Biochemist: The target is a resolvase/invertase-type recombinase catalytic domain-containing protein from Bacillota.

Target sequence: MRTVWLYSRSGRQSLSELSAQMTDLLEEAERRGYIVVGTSQDRHSGNSIHRVGLKLMVGEVRRGNAHIVMVWDLSRLSRDNSTLIRILNFLQDHGAVLVTAGTDLRYELSIRGVELPLRKRAAQKGRDVPW

Starting minibinder: QNPFENMTPEEKKKEAKEDIKRIKRNLKKIAKKVEKIKELYEEIKKAKNEEEREEKLKELFETAQRAVLYAVVSLPFAEDLIELFQ

In silico complex, binder last:
Amino acid sequence: MRTVWLYSRSGRQSLSELSAQMTDLLEEAERRGYIVVGTSQDRHSGNSIHRVGLKLMVGEVRRGNAHIVMVWDLSRLSRDNSTLIRILNFLQDHGAVLVTAGTDLRYELSIRGVELPLRKRAAQKGRDVPW
Amino acid sequence: QNPFENMTPEEKKKEAKEDIKRIKRNLKKIAKKVEKIKELYEEIKKAKNEEEREEKLKELFETAQRAVLYAVVSLPFAEDLIELFQ
Repeated sequence: MRTVWLYSRSGRQSLSELSAQMTDLLEEAERRGYIVVGTSQDRHSGNSIHRVGLKLMVGEVRRGNAHIVMVWDLSRLSRDNSTLIRILNFLQDHGAVLVTAGTDLRYELSIRGVELPLRKRAAQKGRDVPW
Repeated sequence: QNPFENMTPEEKKKEAKEDIKRIKRNLKKIAKKVEKIKELYEEIKKAKNEEEREEKLKELFETAQRAVLYAVVSLPFAEDLIELFQ
């Protein structure tokens, strides 16, 4: 049985869209038999203080309490591929697995031009990321 | 501030119908969880040994937690409805 942290993010002002995304994640986690250890969410504002939900996820992964992070698609983590790679490297470094509920992860990595994280791409993770 | 101020009447109607549908879906999931809790309660009373009892108690807690999560994620849909009709 695997533990999962559910993370959602929306660029819209209404919380209902975040909740719709979270509802879909809860249903997918149930379908997969995951134990939900927590949830968090962020509203897009373009500044780092609005990423409290991401920091909560990072903290639980770092503590070893969450072995899976599930999002709807990769854009929920970041629309910027450089930042996305840093998050993916963080997860890999802590033995956590990313799952995308809305699409095949391999497909998303392919269309975004993102390969499995390399240590070289992660060289800046401790200096440039907000966690 | 009302995030729906710039929506047309038709857009508001669509949003309201979607909010209602999502609440209804989640209420059905909560109802299923409540029925499972009732079943687990009876199974706990009939547990053969402490190990079986503890397994059922864990399952009961996880079922209740899931019901609470569905309830919590439903609140913004209700808030939308209130704002759409203001």

Structural biologist: All structures and binding effects here are computed, not measured, and may be mistaken.

Biochemist: Is R25K, in the binder's first helix, likely to strengthen binding?

Structural biologist: No, it is predicted to be neutral. Lysine keeps arginine's salt bridge to the target's E27, so either positive side chain seems to serve. The starting design remains the incumbent.

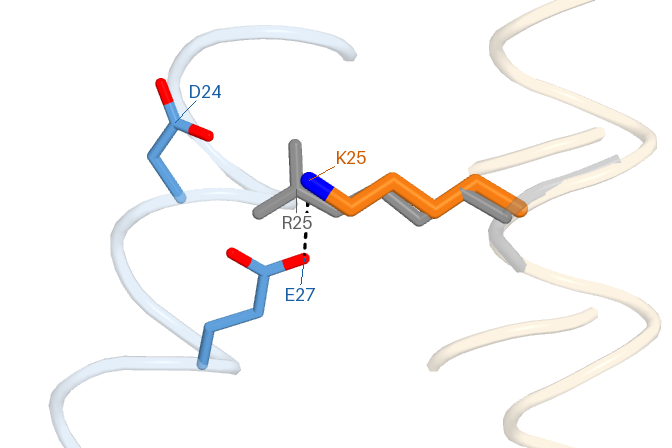
R25K near target D24 and E27, with the old side chain gray, the new one orange and target residues blue. Each close-up shows one of several predicted models, with close polar atoms joined by dashes; the text goes by what most predictions agree on, which may be fewer bonds.

Biochemist: Does K33F, further along that helix, reduce affinity?

Structural biologist: Yes, predicted affinity falls, and the mutation is dropped. K33 forms a salt bridge with the target's E30, which an uncharged ring cannot replace. That may explain the loss, but the candidate's placement is too uncertain to say what phenylalanine touches.

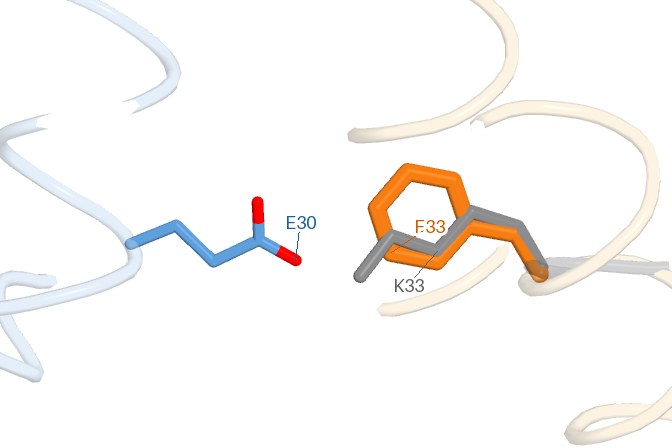
K33F beside target E30.

Biochemist: Will R66I with Y70Q, in the second helix, let the binder engage more strongly?

Structural biologist: No, far less strongly in the prediction, so the incumbent stays. R66 makes a salt bridge to the target's E30 and a hydrogen bond to its Y34 backbone. Y70 lies against target L26 and hydrogen-bonds to E30. The candidate has no reliable docking position, and I cannot divide the blame between the mutations.

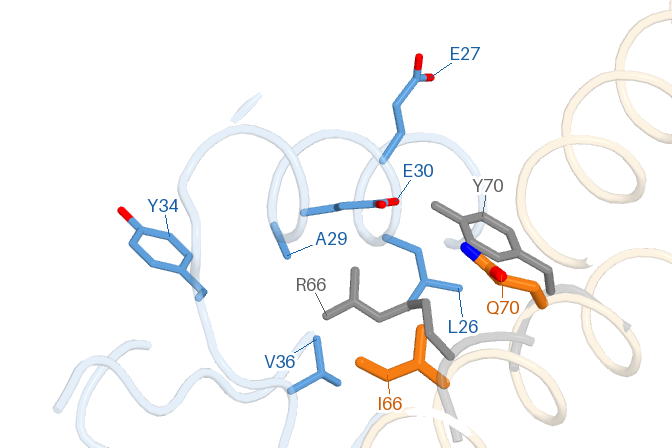
R66I and Y70Q with target L26, E27, A29, E30, Y34 and V36.

Biochemist: Does P76G, also in the second helix, give the target a stronger partner?

Structural biologist: Yes, a stronger predicted partner, and the new incumbent. Proline rests against the target's L15 and S19, whereas glycine only grazes them. Binder N26 gains a hydrogen bond to target T23, while binder D80 loses one to S16. Proline disrupts helical backbone bonding, so removing it may let the helix settle better.

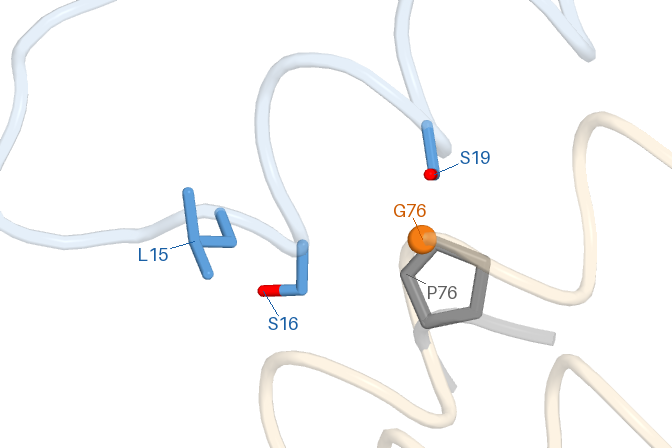
P76G with target L15, S16 and S19.

Biochemist: Is R66I alone likely to strengthen that incumbent's binding?

Structural biologist: Yes, the prediction improves, and it is carried forward. Arginine's salt bridge and hydrogen bond give way to isoleucine's contacts with the target's L26, E30 and V36. The leucine and valine offer a nonpolar patch that plausibly suits it. This casts suspicion on Y70Q in the earlier pair, although that candidate still had P76.

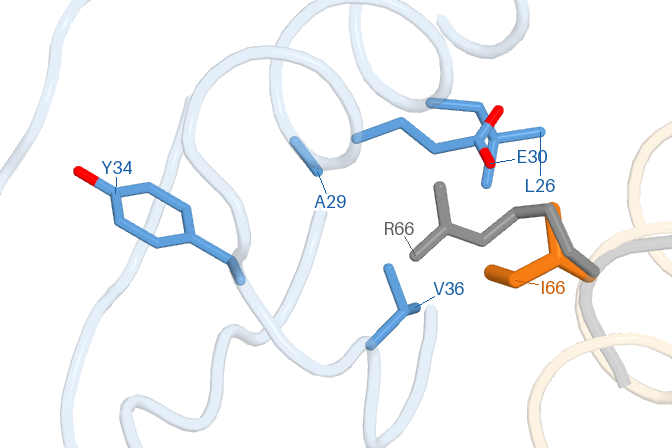
R66I among target L26, A29, E30, Y34 and V36.

Biochemist: Does F77H, in the second helix, reduce affinity?

Structural biologist: Yes, predicted affinity drops sharply, so F77 stays. Its ring covers the target's S16, S19 and A20, small residues that leave room for a broad hydrophobic side chain. Histidine is smaller and more polar, and may cover them poorly, though the model cannot place this candidate with confidence.

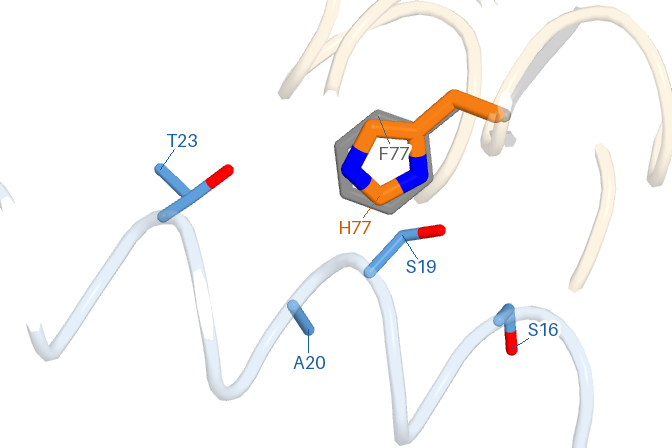
F77H with target S16, S19, A20 and T23.

Biochemist: Will R25H let the binder engage more strongly?

Structural biologist: No, modelled binding is about as strong, and R25 stays. Histidine touches the target's E27 and hydrogen-bonds to it in place of the salt bridge. Together with the lysine result, this suggests that several polar partners for E27 will do.

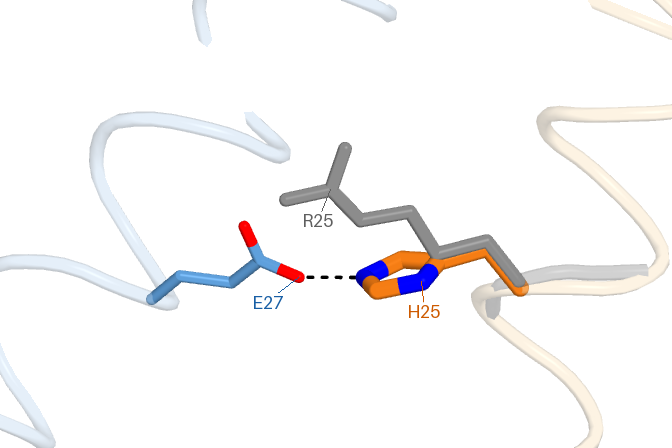
R25H beside target E27.

Biochemist: Does L69V, in the second helix, make a stronger partner?

Structural biologist: No, a much weaker one by prediction, and it is set aside. Leucine reaches the target's nonpolar L26 and V36. Valine is shorter and branches next to the backbone, which helices accommodate less well. Either could matter, but the candidate has no dependable bound arrangement to inspect.

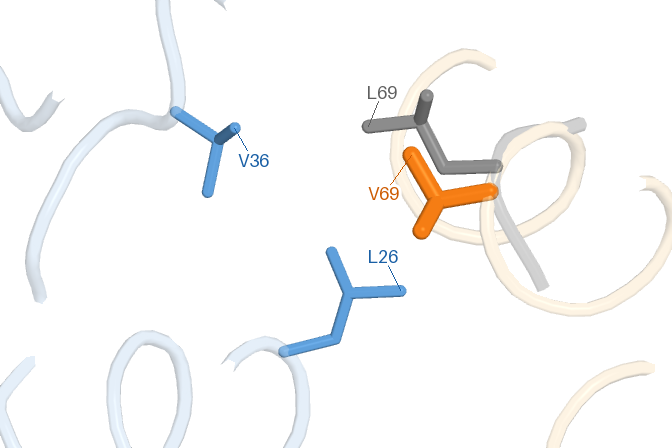
L69V laid onto the earlier design's pose, with target L26 and V36.

Biochemist: Is R22H in the first helix, with V72G in the second, likely to strengthen binding?

Structural biologist: No, the pair is predicted to weaken it and is not kept. Binder R22 lies against the target's A20 and forms a salt bridge with D24, while histidine only brushes A20. Position 72 has no consistent target contact either way, but glycine could loosen the helix, so both mutations may contribute.

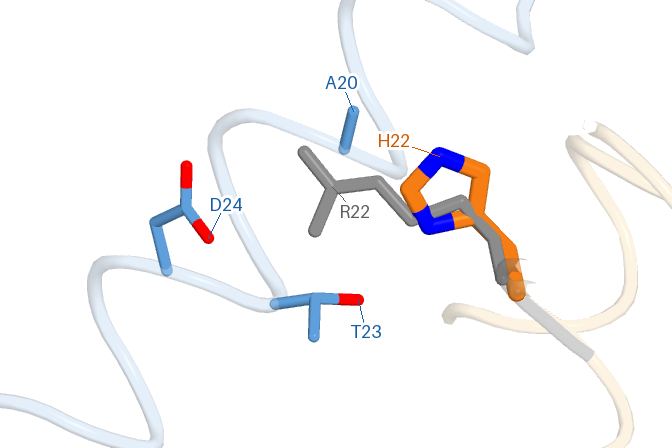
R22H with target A20, T23 and D24.

Biochemist: Do V73A and E79K, both in the second helix, reduce affinity?

Structural biologist: No, predicted affinity rises, and this becomes the incumbent. Valine touches the target's S19, M22 and T23; alanine keeps the M22 contact and the backbone hydrogen bond to S19. Lysine lies against target L15, which glutamate hardly reaches, while binder I66 loses contact with E30. Alanine may allow a closer fit, and lysine's long hydrocarbon stem may suit L15, but neither mutation is isolated.

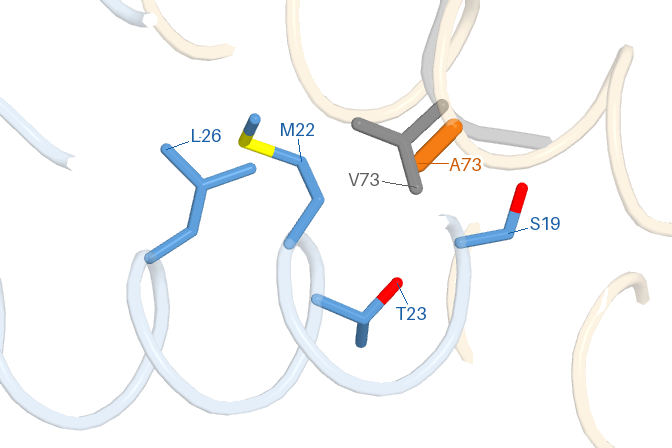
V73A with target S19, M22, T23 and L26.

Biochemist: Will F77Y let the binder engage more strongly?

Structural biologist: No, predicted engagement is far weaker, so the incumbent holds. Tyrosine adds only a hydroxyl to the ring covering the target's S16, S19 and A20, yet no trustworthy placement emerges. As with histidine, I infer that this site disfavors a polar group on the ring.

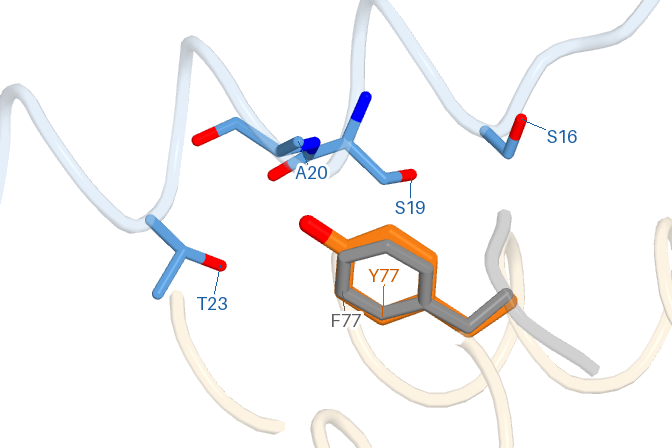
F77Y laid onto the earlier design's pose, with target S16, S19, A20 and T23.

Biochemist: Do R22S and N26S, in the first helix, make a stronger partner?

Structural biologist: No, a far weaker predicted partner, and neither is kept. Serines are probably too short to preserve R22's contacts with target A20 and D24, or N26's hydrogen bond to target T23. The docking is uncertain, and the two effects cannot be separated.

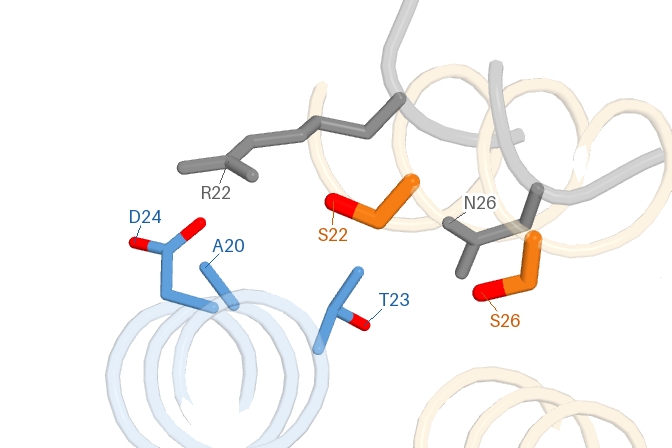
R22S and N26S with target A20, T23 and D24.

Biochemist: Is L69A likely to strengthen binding?

Structural biologist: No, modelled binding weakens, so L69 stays. Leucine now touches the target's L26 and T39, while alanine reaches only L26. Binder Y70 also loses its hydrogen bond to target E30. Both shorter replacements suggest that leucine's reach matters. Alanine may cost less than valine because it favors helices, though the incumbents differ.

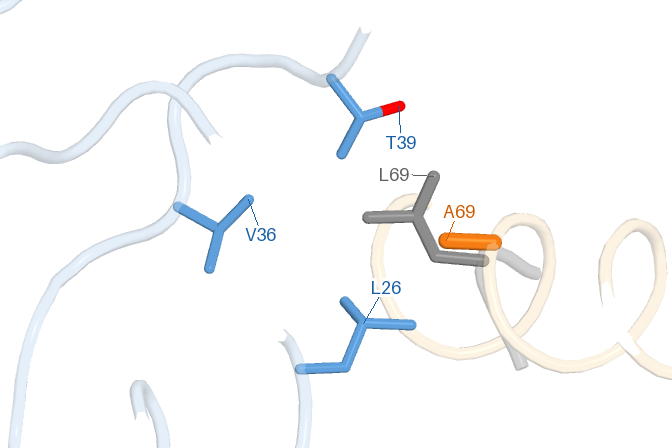
L69A with target L26, V36 and T39.

Biochemist: Does G76E together with F77Y reduce affinity?

Structural biologist: Yes, steeply in the prediction, and the pair is dropped. Glutamate adds bulk and charge where glycine skims the target's L15 and S19, and tyrosine alters the ring over S16, S19 and A20. The candidate cannot be placed reliably. Since F77Y alone causes a large loss, this says little about G76E.

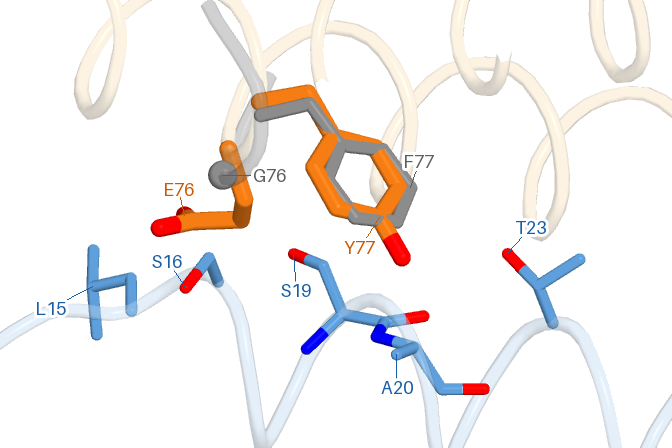
G76E and F77Y laid onto the earlier design's pose, with target L15, S16, S19, A20 and T23.

Biochemist: Will R22H with I66K let the binder engage more strongly?

Structural biologist: No, much less strongly according to the model, so the incumbent stands. Histidine again loses the salt bridge to target D24 and scarcely meets A20. Lysine touches target E30 instead of isoleucine's V36. Elsewhere, binder R25 pairs with D24, L69 shifts from T39 to V36, and Y70 gains contact with E30. These apparently fail to compensate, though neither mutation's share is clear.

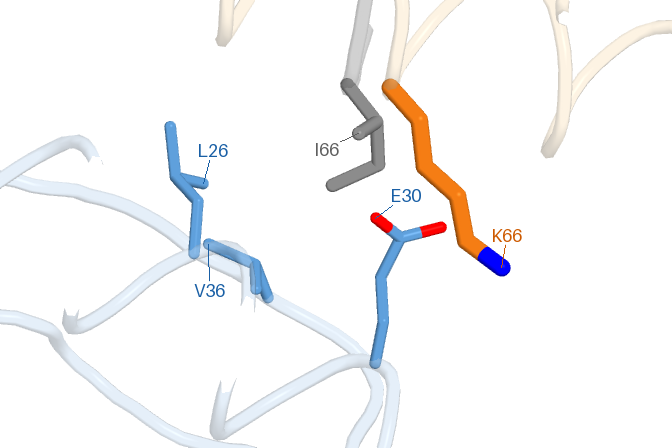
I66K with target L26, E30 and V36.

Biochemist: Does P3I, in the binder's N-terminal loop, make a stronger partner?

Structural biologist: No, an equivalent one as predicted, so P3 stays. Proline touches the target's Q13; isoleucine reaches both Q13 and S14, and binder V72 gains contact with target M22. Those extra contacts bring no evident benefit.

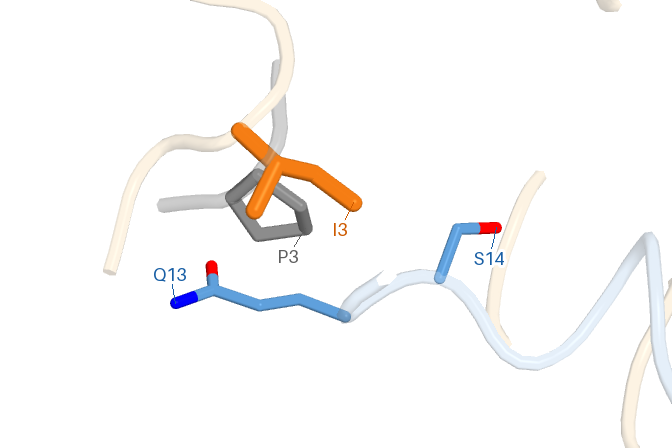
P3I with target Q13 and S14.

Biochemist: Which design is best overall?

Structural biologist: The one carrying R66I, V73A, P76G and E79K. It is predicted to bind far better than the start, with a confidently modelled interface.

Final sequence: QNPFENMTPEEKKKEAKEDIKRIKRNLKKIAKKVEKIKELYEEIKKAKNEEEREEKLKELFETAQIAVLYAVASLGFAKDLIELFQ

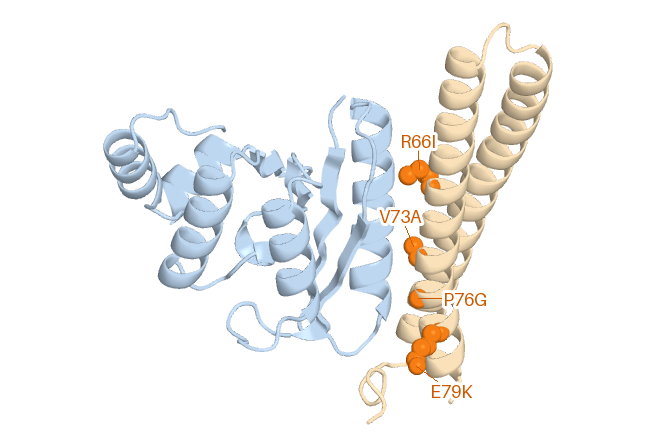
The final complex, with the target pale blue, the binder pale orange and side chains that differ from the start as orange spheres.

Biochemist: What does this target want from a binder?

Structural biologist: The predictions favor nonpolar side chains along the binder's second helix: I66 against target V36, L69 against L26 and T39, and F77 over S16, S19 and A20. Y70 adds a ring against target L26 and a hydrogen bond to E30. Glycine is preferred to proline at 76, and small A73 is favored together with long K79.

From the first helix, they favor polar partners: R22 for target D24, N26 for T23 and K33 for E30, although the evidence for R22 and N26 comes from paired mutations. Position 25 accepts arginine, lysine or histidine opposite E27. They argue against shortening L69, putting a polar ring at 77 or replacing K33's charge with a hydrophobic ring.